The target was a nuclear transport factor 2 family protein from Paraglaciecola.

Target sequence: MNSNKIEHFVSVYQNLNKDNLALLKDIYHHDVVFIDPMHKVDGIKDLEQYFSHLYSNVQSITFNIDESIEIADKGFLYWTMIYCHPYLNGGKPINVTGHSRLTFKNGWVIFHQDYVDTNAMIFEYIPVIGRLIKHLKKRASK

Starting nanobody, numbered sequentially along the chain: EVQLVESGGGLVQAGGSLRLSCVASGIISDLDSMAWYRQPPGNERDWVATIYKEQTFYADSVKGRFTVSRDNAKNTLYLQMNSLEPEDTATYYCWDRDRDIWGQGTLVTVSS

Here is the predicted structure of the unmutated complex.
Amino acid sequence: MNSNKIEHFVSVYQNLNKDNLALLKDIYHHDVVFIDPMHKVDGIKDLEQYFSHLYSNVQSITFNIDESIEIADKGFLYWTMIYCHPYLNGGKPINVTGHSRLTFKNGWVIFHQDYVDTNAMIFEYIPVIGRLIKHLKKRASK
Amino acid sequence: EVQLVESGGGLVQAGGSLRLSCVASGIISDLDSMAWYRQPPGNERDWVATIYKEQTFYADSVKGRFTVSRDNAKNTLYLQMNSLEPEDTATYYCWDRDRDIWGQGTLVTVSS
Repeated sequence: MNSNKIEHFVSVYQNLNKDNLALLKDIYHHDVVFIDPMHKVDGIKDLEQYFSHLYSNVQSITFNIDESIEIADKGFLYWTMIYCHPYLNGGKPINVTGHSRLTFKNGWVIFHQDYVDTNAMIFEYIPVIGRLIKHLKKRASK
Repeated sequence: EVQLVESGGGLVQAGGSLRLSCVASGIISDLDSMAWYRQPPGNERDWVATIYKEQTFYADSVKGRFTVSRDNAKNTLYLQMNSLEPEDTATYYCWDRDRDIWGQGTLVTVSS
């Protein structure tokens, strides 16, 4: 019988929202290393904070796993993320495709690296808009 | 300190049913954050089901046959297992996510 580690991960990951991010502990090792094109995050505590920040800064986000592959202690995900932000793409949905490389330890993901397949223009908007939003929030709170 | 003790395992014929219990001793405010795992003989521990608040998640291999539930008044997590198959033979463990503690397990053997 094959292991179901990646199945568990996909079941939880696709159902994450800003109110259930404690579920990250079900799928990530406490010593996880998480890498995406913008950040490297060490440990489950910082990962929960990172996801909390991410999910709070979008109007909506949907994360669909199109394909998942598990081989021994490795996992591979091919996904589409759809999100909306009022300052991006005129508030219309933005589709980002990508894939992830996972390493499992004792059933939990201890290494997660995201690769983004979206063109550079959309990718550049995310970092620039994030800094702009932080700047605007500072000015508005005064 | 908090302990988890599973019970209800045993030998059952294929097609039969069992109900596993996981009793939490000590101070627990709720059982909102729990899971069931199983370890087949000679294999890695597999995820079976998760309960988080009102959400439940099941492995595809057990969907429609197994149901997780809880009774906070009795500090007990349940796994109702119906239509059991020989592939369900395993030691079953409950897990408290927030405290990262495991029970000692209860053996389920499903004969063909």

All structures and binding outcomes here were computed, and none was measured.

## Design 1: Gln55

The first mutation put leucine in place of the binder's Gln55, a CDR2 residue that hydrogen-bonded to target Asn20. Predicted affinity fell sharply relative to the starting parent. Leucine only grazed target Asn20 and Leu23, and its inability to replace the amide's hydrogen bond probably explained the loss.

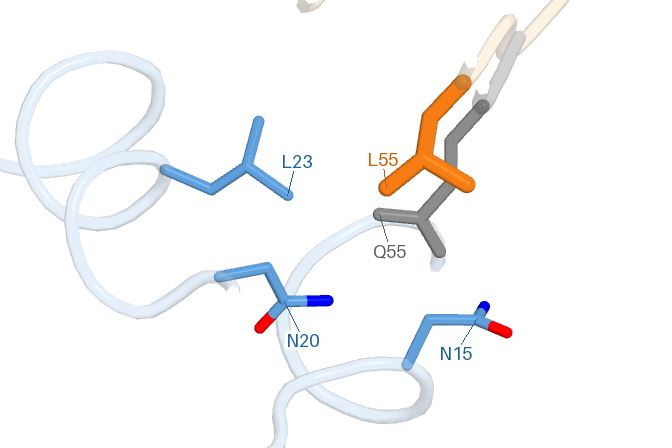
Leucine (orange) in place of Gln55 (gray), with target Asn15, Asn20 and Leu23 in blue. These views use one predicted model apiece and draw its polar contacts as dashes; some don't hold up in repeat predictions, and the text doesn't count them.

## Design 2: Arg97

Glutamine went in place of Arg97 in CDR3, which lay against target Lys25 and formed a salt bridge with target Asp26. With this mutation, the parent was predicted to be outperformed, and the design became the new parent.

Gln97 still touched both residues, now hydrogen-bonding to Asp26. Binder Thr50 also gained a hydrogen bond to Asp26, and binder Phe57 reached target Val12, although binder Glu44 lost its salt bridge to target Lys5. Removing a positive charge beside Lys25 may have helped, as may the added contacts.

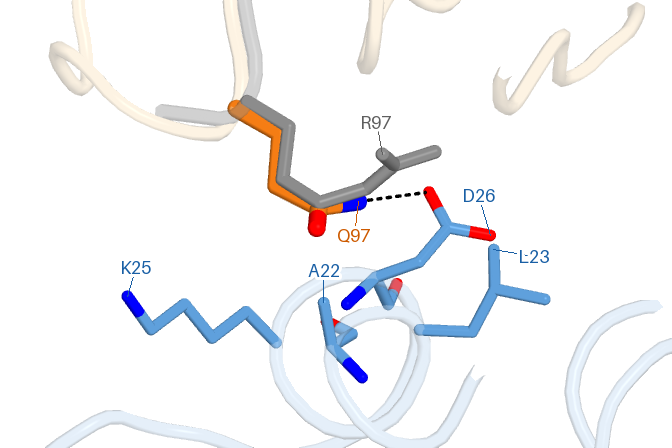
Glutamine in place of Arg97, near target Lys25 and Asp26.

## Design 3: Trp95 and Gln97

This design had leucine in place of Trp95, which rested on target Asp26 and Trp108, and aspartate in place of Gln97, which touched target Lys25 and Asp26. It was predicted to engage the target far less strongly than the parent did. No reliable pose emerged, but a smaller hydrophobic surface and a carboxylate beside Asp26 were both plausible liabilities.

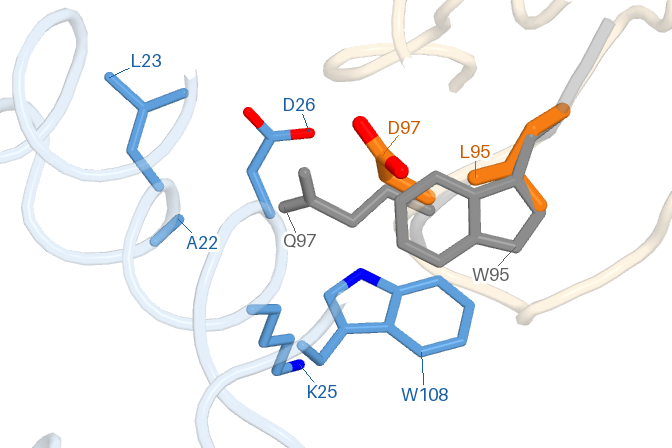
Leucine in place of Trp95 and aspartate in place of Gln97, laid onto the parent's pose near target Lys25, Asp26 and Trp108.

## Design 4: Thr50 and Phe57

In CDR2, valine went in place of Thr50, a hydrogen-bond partner of target Asp26, and leucine in place of Phe57, which covered target Ser11, Val12, Asn15 and Leu23. Computed affinity was greatly reduced, and the binder could not be placed with confidence. Valine lacks the hydroxyl and leucine the broad ring, so either could have been responsible.

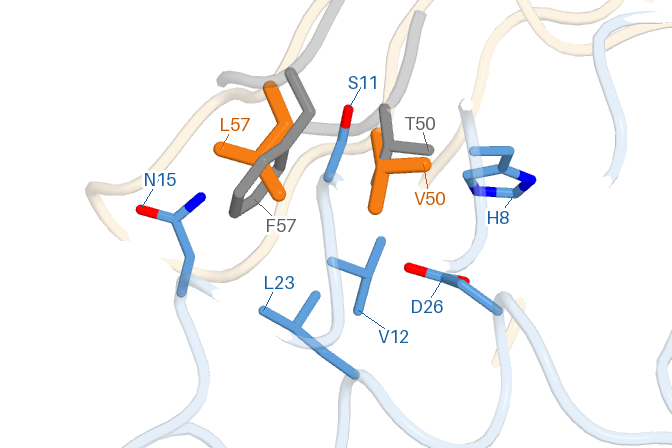
Valine in place of Thr50 and leucine in place of Phe57, with target Ser11, Val12, Asn15, Leu23 and Asp26.

## Design 5: Ser33 and Ala59

Phenylalanine went in place of Ser33, a CDR1 residue with no consistent target contact, and leucine in place of Ala59 in CDR2, which just brushed target Asn4 and Glu7. The parent was surpassed in predicted binding, so both mutations were carried forward.

Phe33 lay against target Ala22, Leu23 and Asp26, and Leu59 against Asn4 and Glu7. Binder Asp46 took over from binder Trp47 in hydrogen-bonding to Asn4, while Gln97 traded its packing against Asp26 for a hydrogen bond to the backbone of target Lys25. The larger side chains probably filled unused space, though their contributions could not be separated.

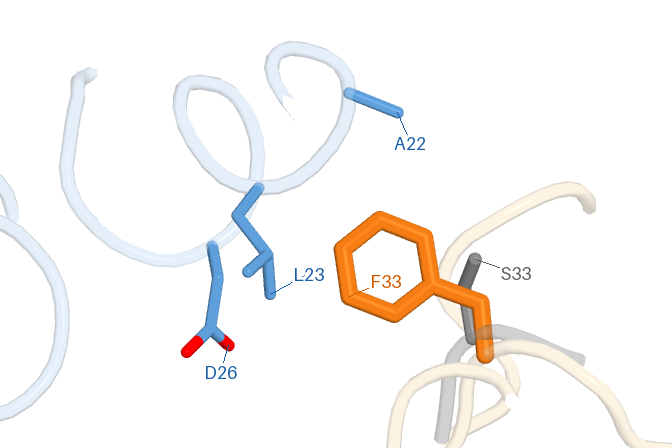
Phenylalanine in place of Ser33, beside target Ala22, Leu23 and Asp26.

## Design 6: Gln97 and Asp100

Next came isoleucine in place of Gln97, which bonded to the backbone of target Lys25, and glutamate in place of Asp100, which had no steady partner. This design was modelled as engaging the target more strongly than the parent did, and replaced it.

Ile97 packed against target Lys25 and Asp26, whereas Glu100 scarcely reached target His30. Binder Tyr37 gained a hydrogen bond to target Trp108, and binder Asp98 a salt bridge to Lys25. Isoleucine may have suited the aliphatic stem of that lysine, but neither mutation was made alone.

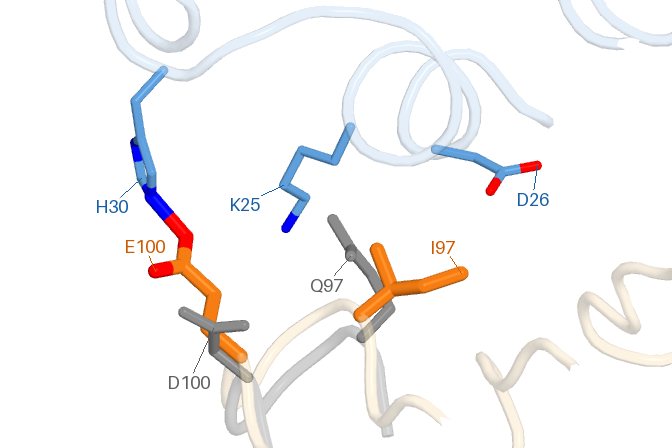
Isoleucine in place of Gln97 and glutamate in place of Asp100, with target Lys25, Asp26 and His30.

## Design 7: Tyr52 and Phe57

Leucine went in place of Tyr52, which lay over target Asn20, Ala22 and Leu23, and asparagine in place of Phe57, on the target's Val12 and Leu23 patch. Expected affinity dropped steeply, and no dependable pose was found. Losing both CDR2 rings probably removed much of the packing around Leu23.

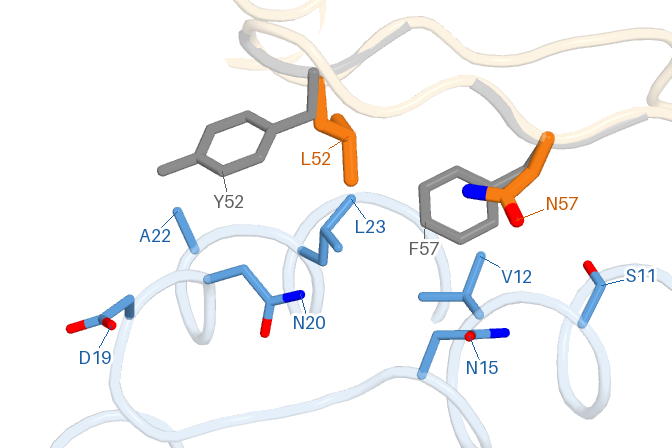
Leucine in place of Tyr52 and asparagine in place of Phe57, laid onto the parent's pose near target Val12, Asn20, Ala22 and Leu23.

## Design 8: Phe33

The single mutation was methionine in place of Phe33, which by now touched target Ala22, Leu23, Lys25 and Asp26. The parent was roughly matched in predicted binding and was retained. Methionine kept all these contacts except Asp26, suggesting that hydrophobic bulk sufficed here without a ring.

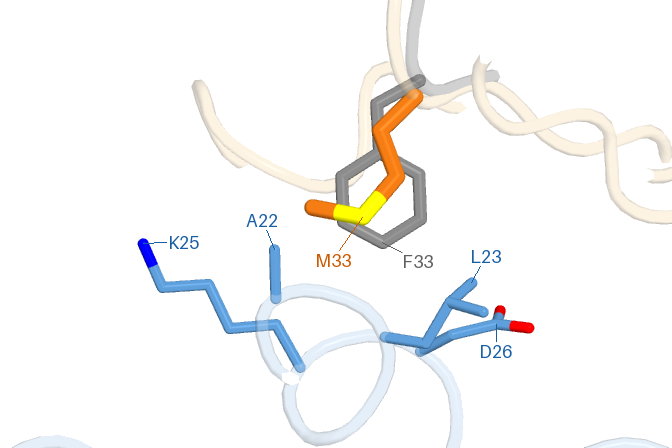
Methionine in place of Phe33, with target Ala22, Leu23, Lys25 and Asp26.

## Design 9: Glu100

Glycine went in place of Glu100, which only skimmed target His30. The design was computed to engage the target about as strongly as the parent, which stayed. Glycine made no lasting contact, so the glutamate seemed dispensable, hinting that Ile97 had mattered more in design 6.

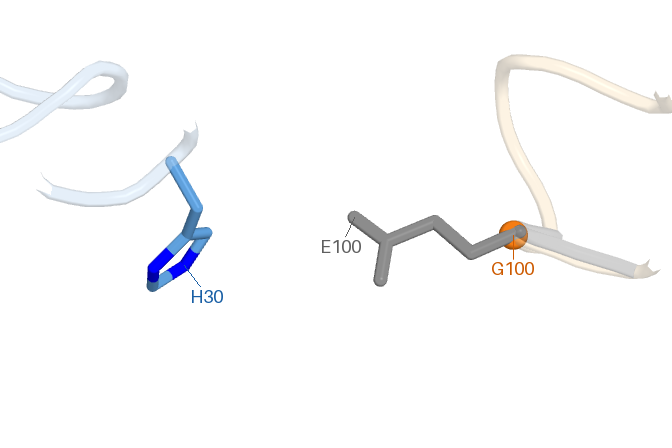
Glycine in place of Glu100, near target His30.

## Design 10: Tyr52 and Asp98

This design put methionine in place of Tyr52, over target Asn20, Ala22 and Leu23, and glutamate in place of Asp98, the salt-bridge partner of target Lys25. Predicted affinity was much lower. Yet methionine touched the same residues and glutamate kept the salt bridge, so the contacts did not explain the loss.

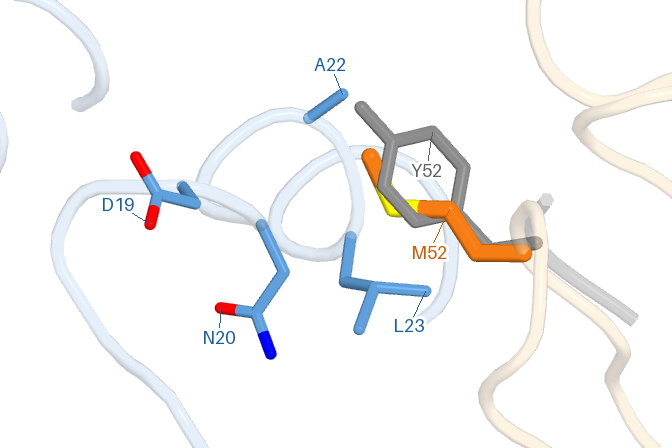
Methionine in place of Tyr52, with target Asp19, Asn20, Ala22 and Leu23.

## Design 11: Phe33 and Phe57

Histidine went in place of Phe33 and aspartate in place of Phe57, two rings whose contacts included target Leu23. The parent remained by far the better predicted binder. The complex could not be modelled confidently, but a charge against target Val12 and Leu23 would probably be costly, and the more polar histidine may have added to that.

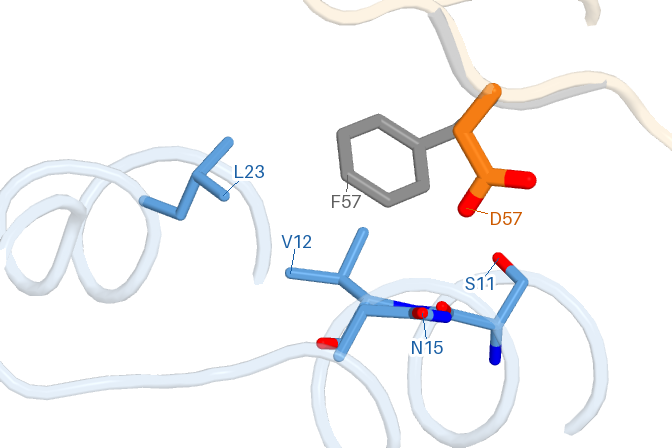
Aspartate in place of Phe57, laid onto the parent's pose near target Ser11, Val12, Asn15 and Leu23.

## Design 12: Tyr52 and Ile97

Threonine went in place of Tyr52, on target Asn20, Ala22 and Leu23, and arginine in place of Ile97, on target Lys25 and Asp26. The design was predicted to bind far more weakly than the parent.

Thr52 hardly reached Leu23, and binder Phe33 lost its packing there too. Arg97 lay against Lys25 and hydrogen-bonded to the backbone of target Lys25 and Tyr28. Those bonds apparently could not offset the lost packing or the returning positive charge.

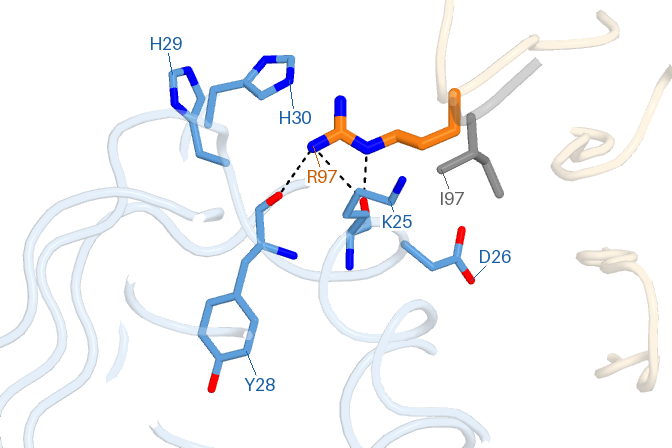
Arginine in place of Ile97, with target Lys25, Asp26 and Tyr28.

## Design 13: Phe57 and Ile97

Serine went in place of Phe57, which spanned target Ser11, Val12, Asn15 and Leu23, and valine in place of Ile97, on target Lys25 and Asp26. Modelled affinity fell a long way.

Ser57 merely brushed Ser11 and Val12, and Val97 kept only Lys25. The binder shifted, its Tyr37 and Trp102 losing their interactions with target Trp108, and its Asp46 the bond to target Asn4. The larger side chains had probably helped seat the whole interface.

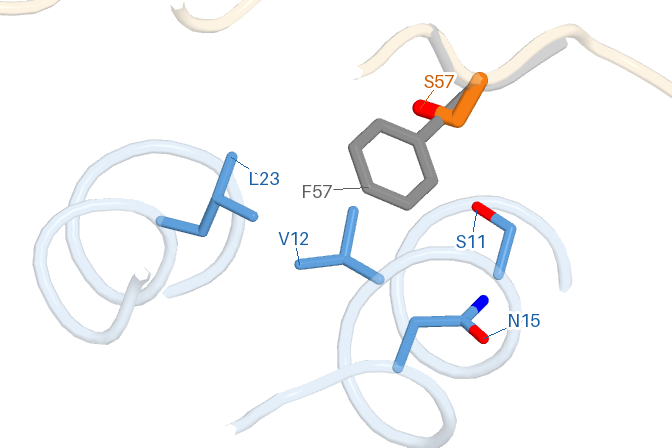
Serine in place of Phe57, with target Ser11, Val12, Asn15 and Leu23.

## Design 14: Thr50 and Tyr52

This design carried tryptophan in place of Thr50, which bonded to target Asp26, and arginine in place of Tyr52, which covered target Asn20, Ala22 and Leu23. The parent kept a wide lead in predicted binding. With no trustworthy pose, crowding by tryptophan, the missing threonine hydroxyl and a charge beside Leu23 all remained possible causes.

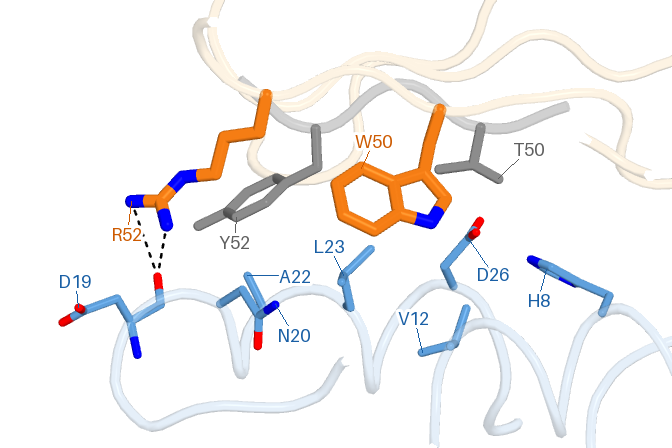
Tryptophan in place of Thr50 and arginine in place of Tyr52, with target Asn20, Ala22, Leu23 and Asp26.

## Design 15: Tyr52 and Gln55

Serine went in place of Tyr52 and threonine in place of Gln55, both of which contacted target Asn20. The design was expected to engage the target much less strongly than the parent did.

Ser52 touched only target Leu23, and Thr55 had no steady contact. Binder Phe33 exchanged target Asp26 for Asn20, binder Thr50 lost its packing against Asp26, and binder Asp46 lost its bond to target Asn4. New hydrogen bonds from binder Tyr37 to Asp26 seemingly did not make up for the shortened side chains.

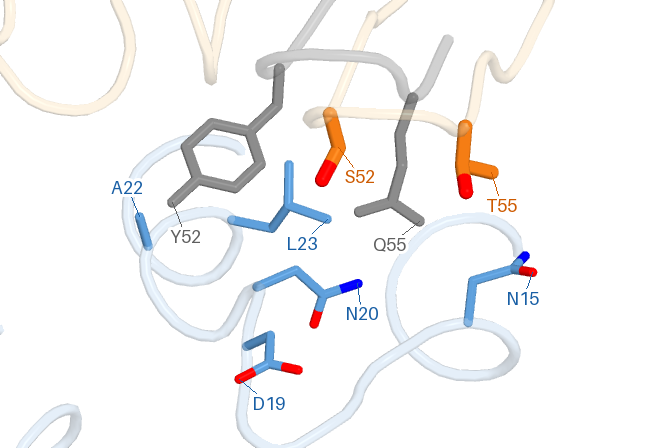
Serine in place of Tyr52 and threonine in place of Gln55, with target Asn20, Ala22 and Leu23.

## Design 16: Leu59 and Ile97

Histidine went in place of Leu59, on target Asn4 and Glu7, and aspartate in place of Ile97, on target Lys25 and Asp26. Predicted affinity was severely reduced, and the pose was uncertain. As in design 3, repulsion between Asp97 and target Asp26 was plausible, but the accompanying mutation could also have been responsible.

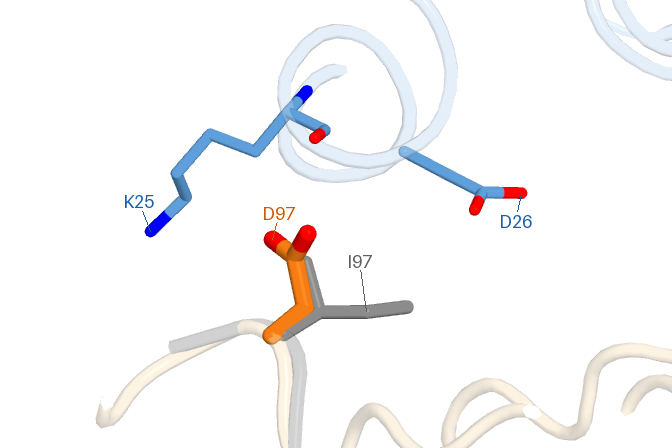
Aspartate in place of Ile97, laid onto the parent's pose near target Lys25 and Asp26.

## What the predictions favored

Design 6 was the best overall, with far stronger predicted binding than the start. It carried Phe33, Leu59, Ile97 and Glu100, and its interface was modelled with confidence.

Final sequence: EVQLVESGGGLVQAGGSLRLSCVASGIISDLDFMAWYRQPPGNERDWVATIYKEQTFYLDSVKGRFTVSRDNAKNTLYLQMNSLEPEDTATYYCWDIDREIWGQGTLVTVSS

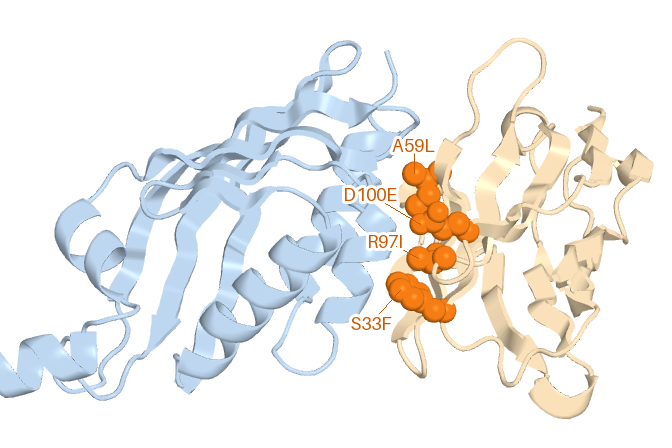
The final complex, with the target pale blue, the binder pale orange and side chains that differ from the start as orange spheres.

The predictions favored surrounding target Leu23 with large binder side chains: tyrosine at 52, phenylalanine at 57, and phenylalanine or methionine at 33. Beside target Lys25 and Asp26 they preferred an uncharged residue at 97, with isoleucine in the best design. That design also set Leu59 against target Asn4 and Glu7, and Trp95 and Trp102 against target Trp108.

Among polar contacts, the bond from Gln55 to target Asn20 had the most direct support. The favored interface also paired Thr50 with target Asp26, Asp98 with target Lys25, and Tyr37 with target Trp108, while position 100 tolerated glycine.

The predictions argued against leucine at 55 and, always on the evidence of paired mutations, against replacing the rings at 52, 57 or 95, removing the hydroxyl at 50, or putting aspartate at 97.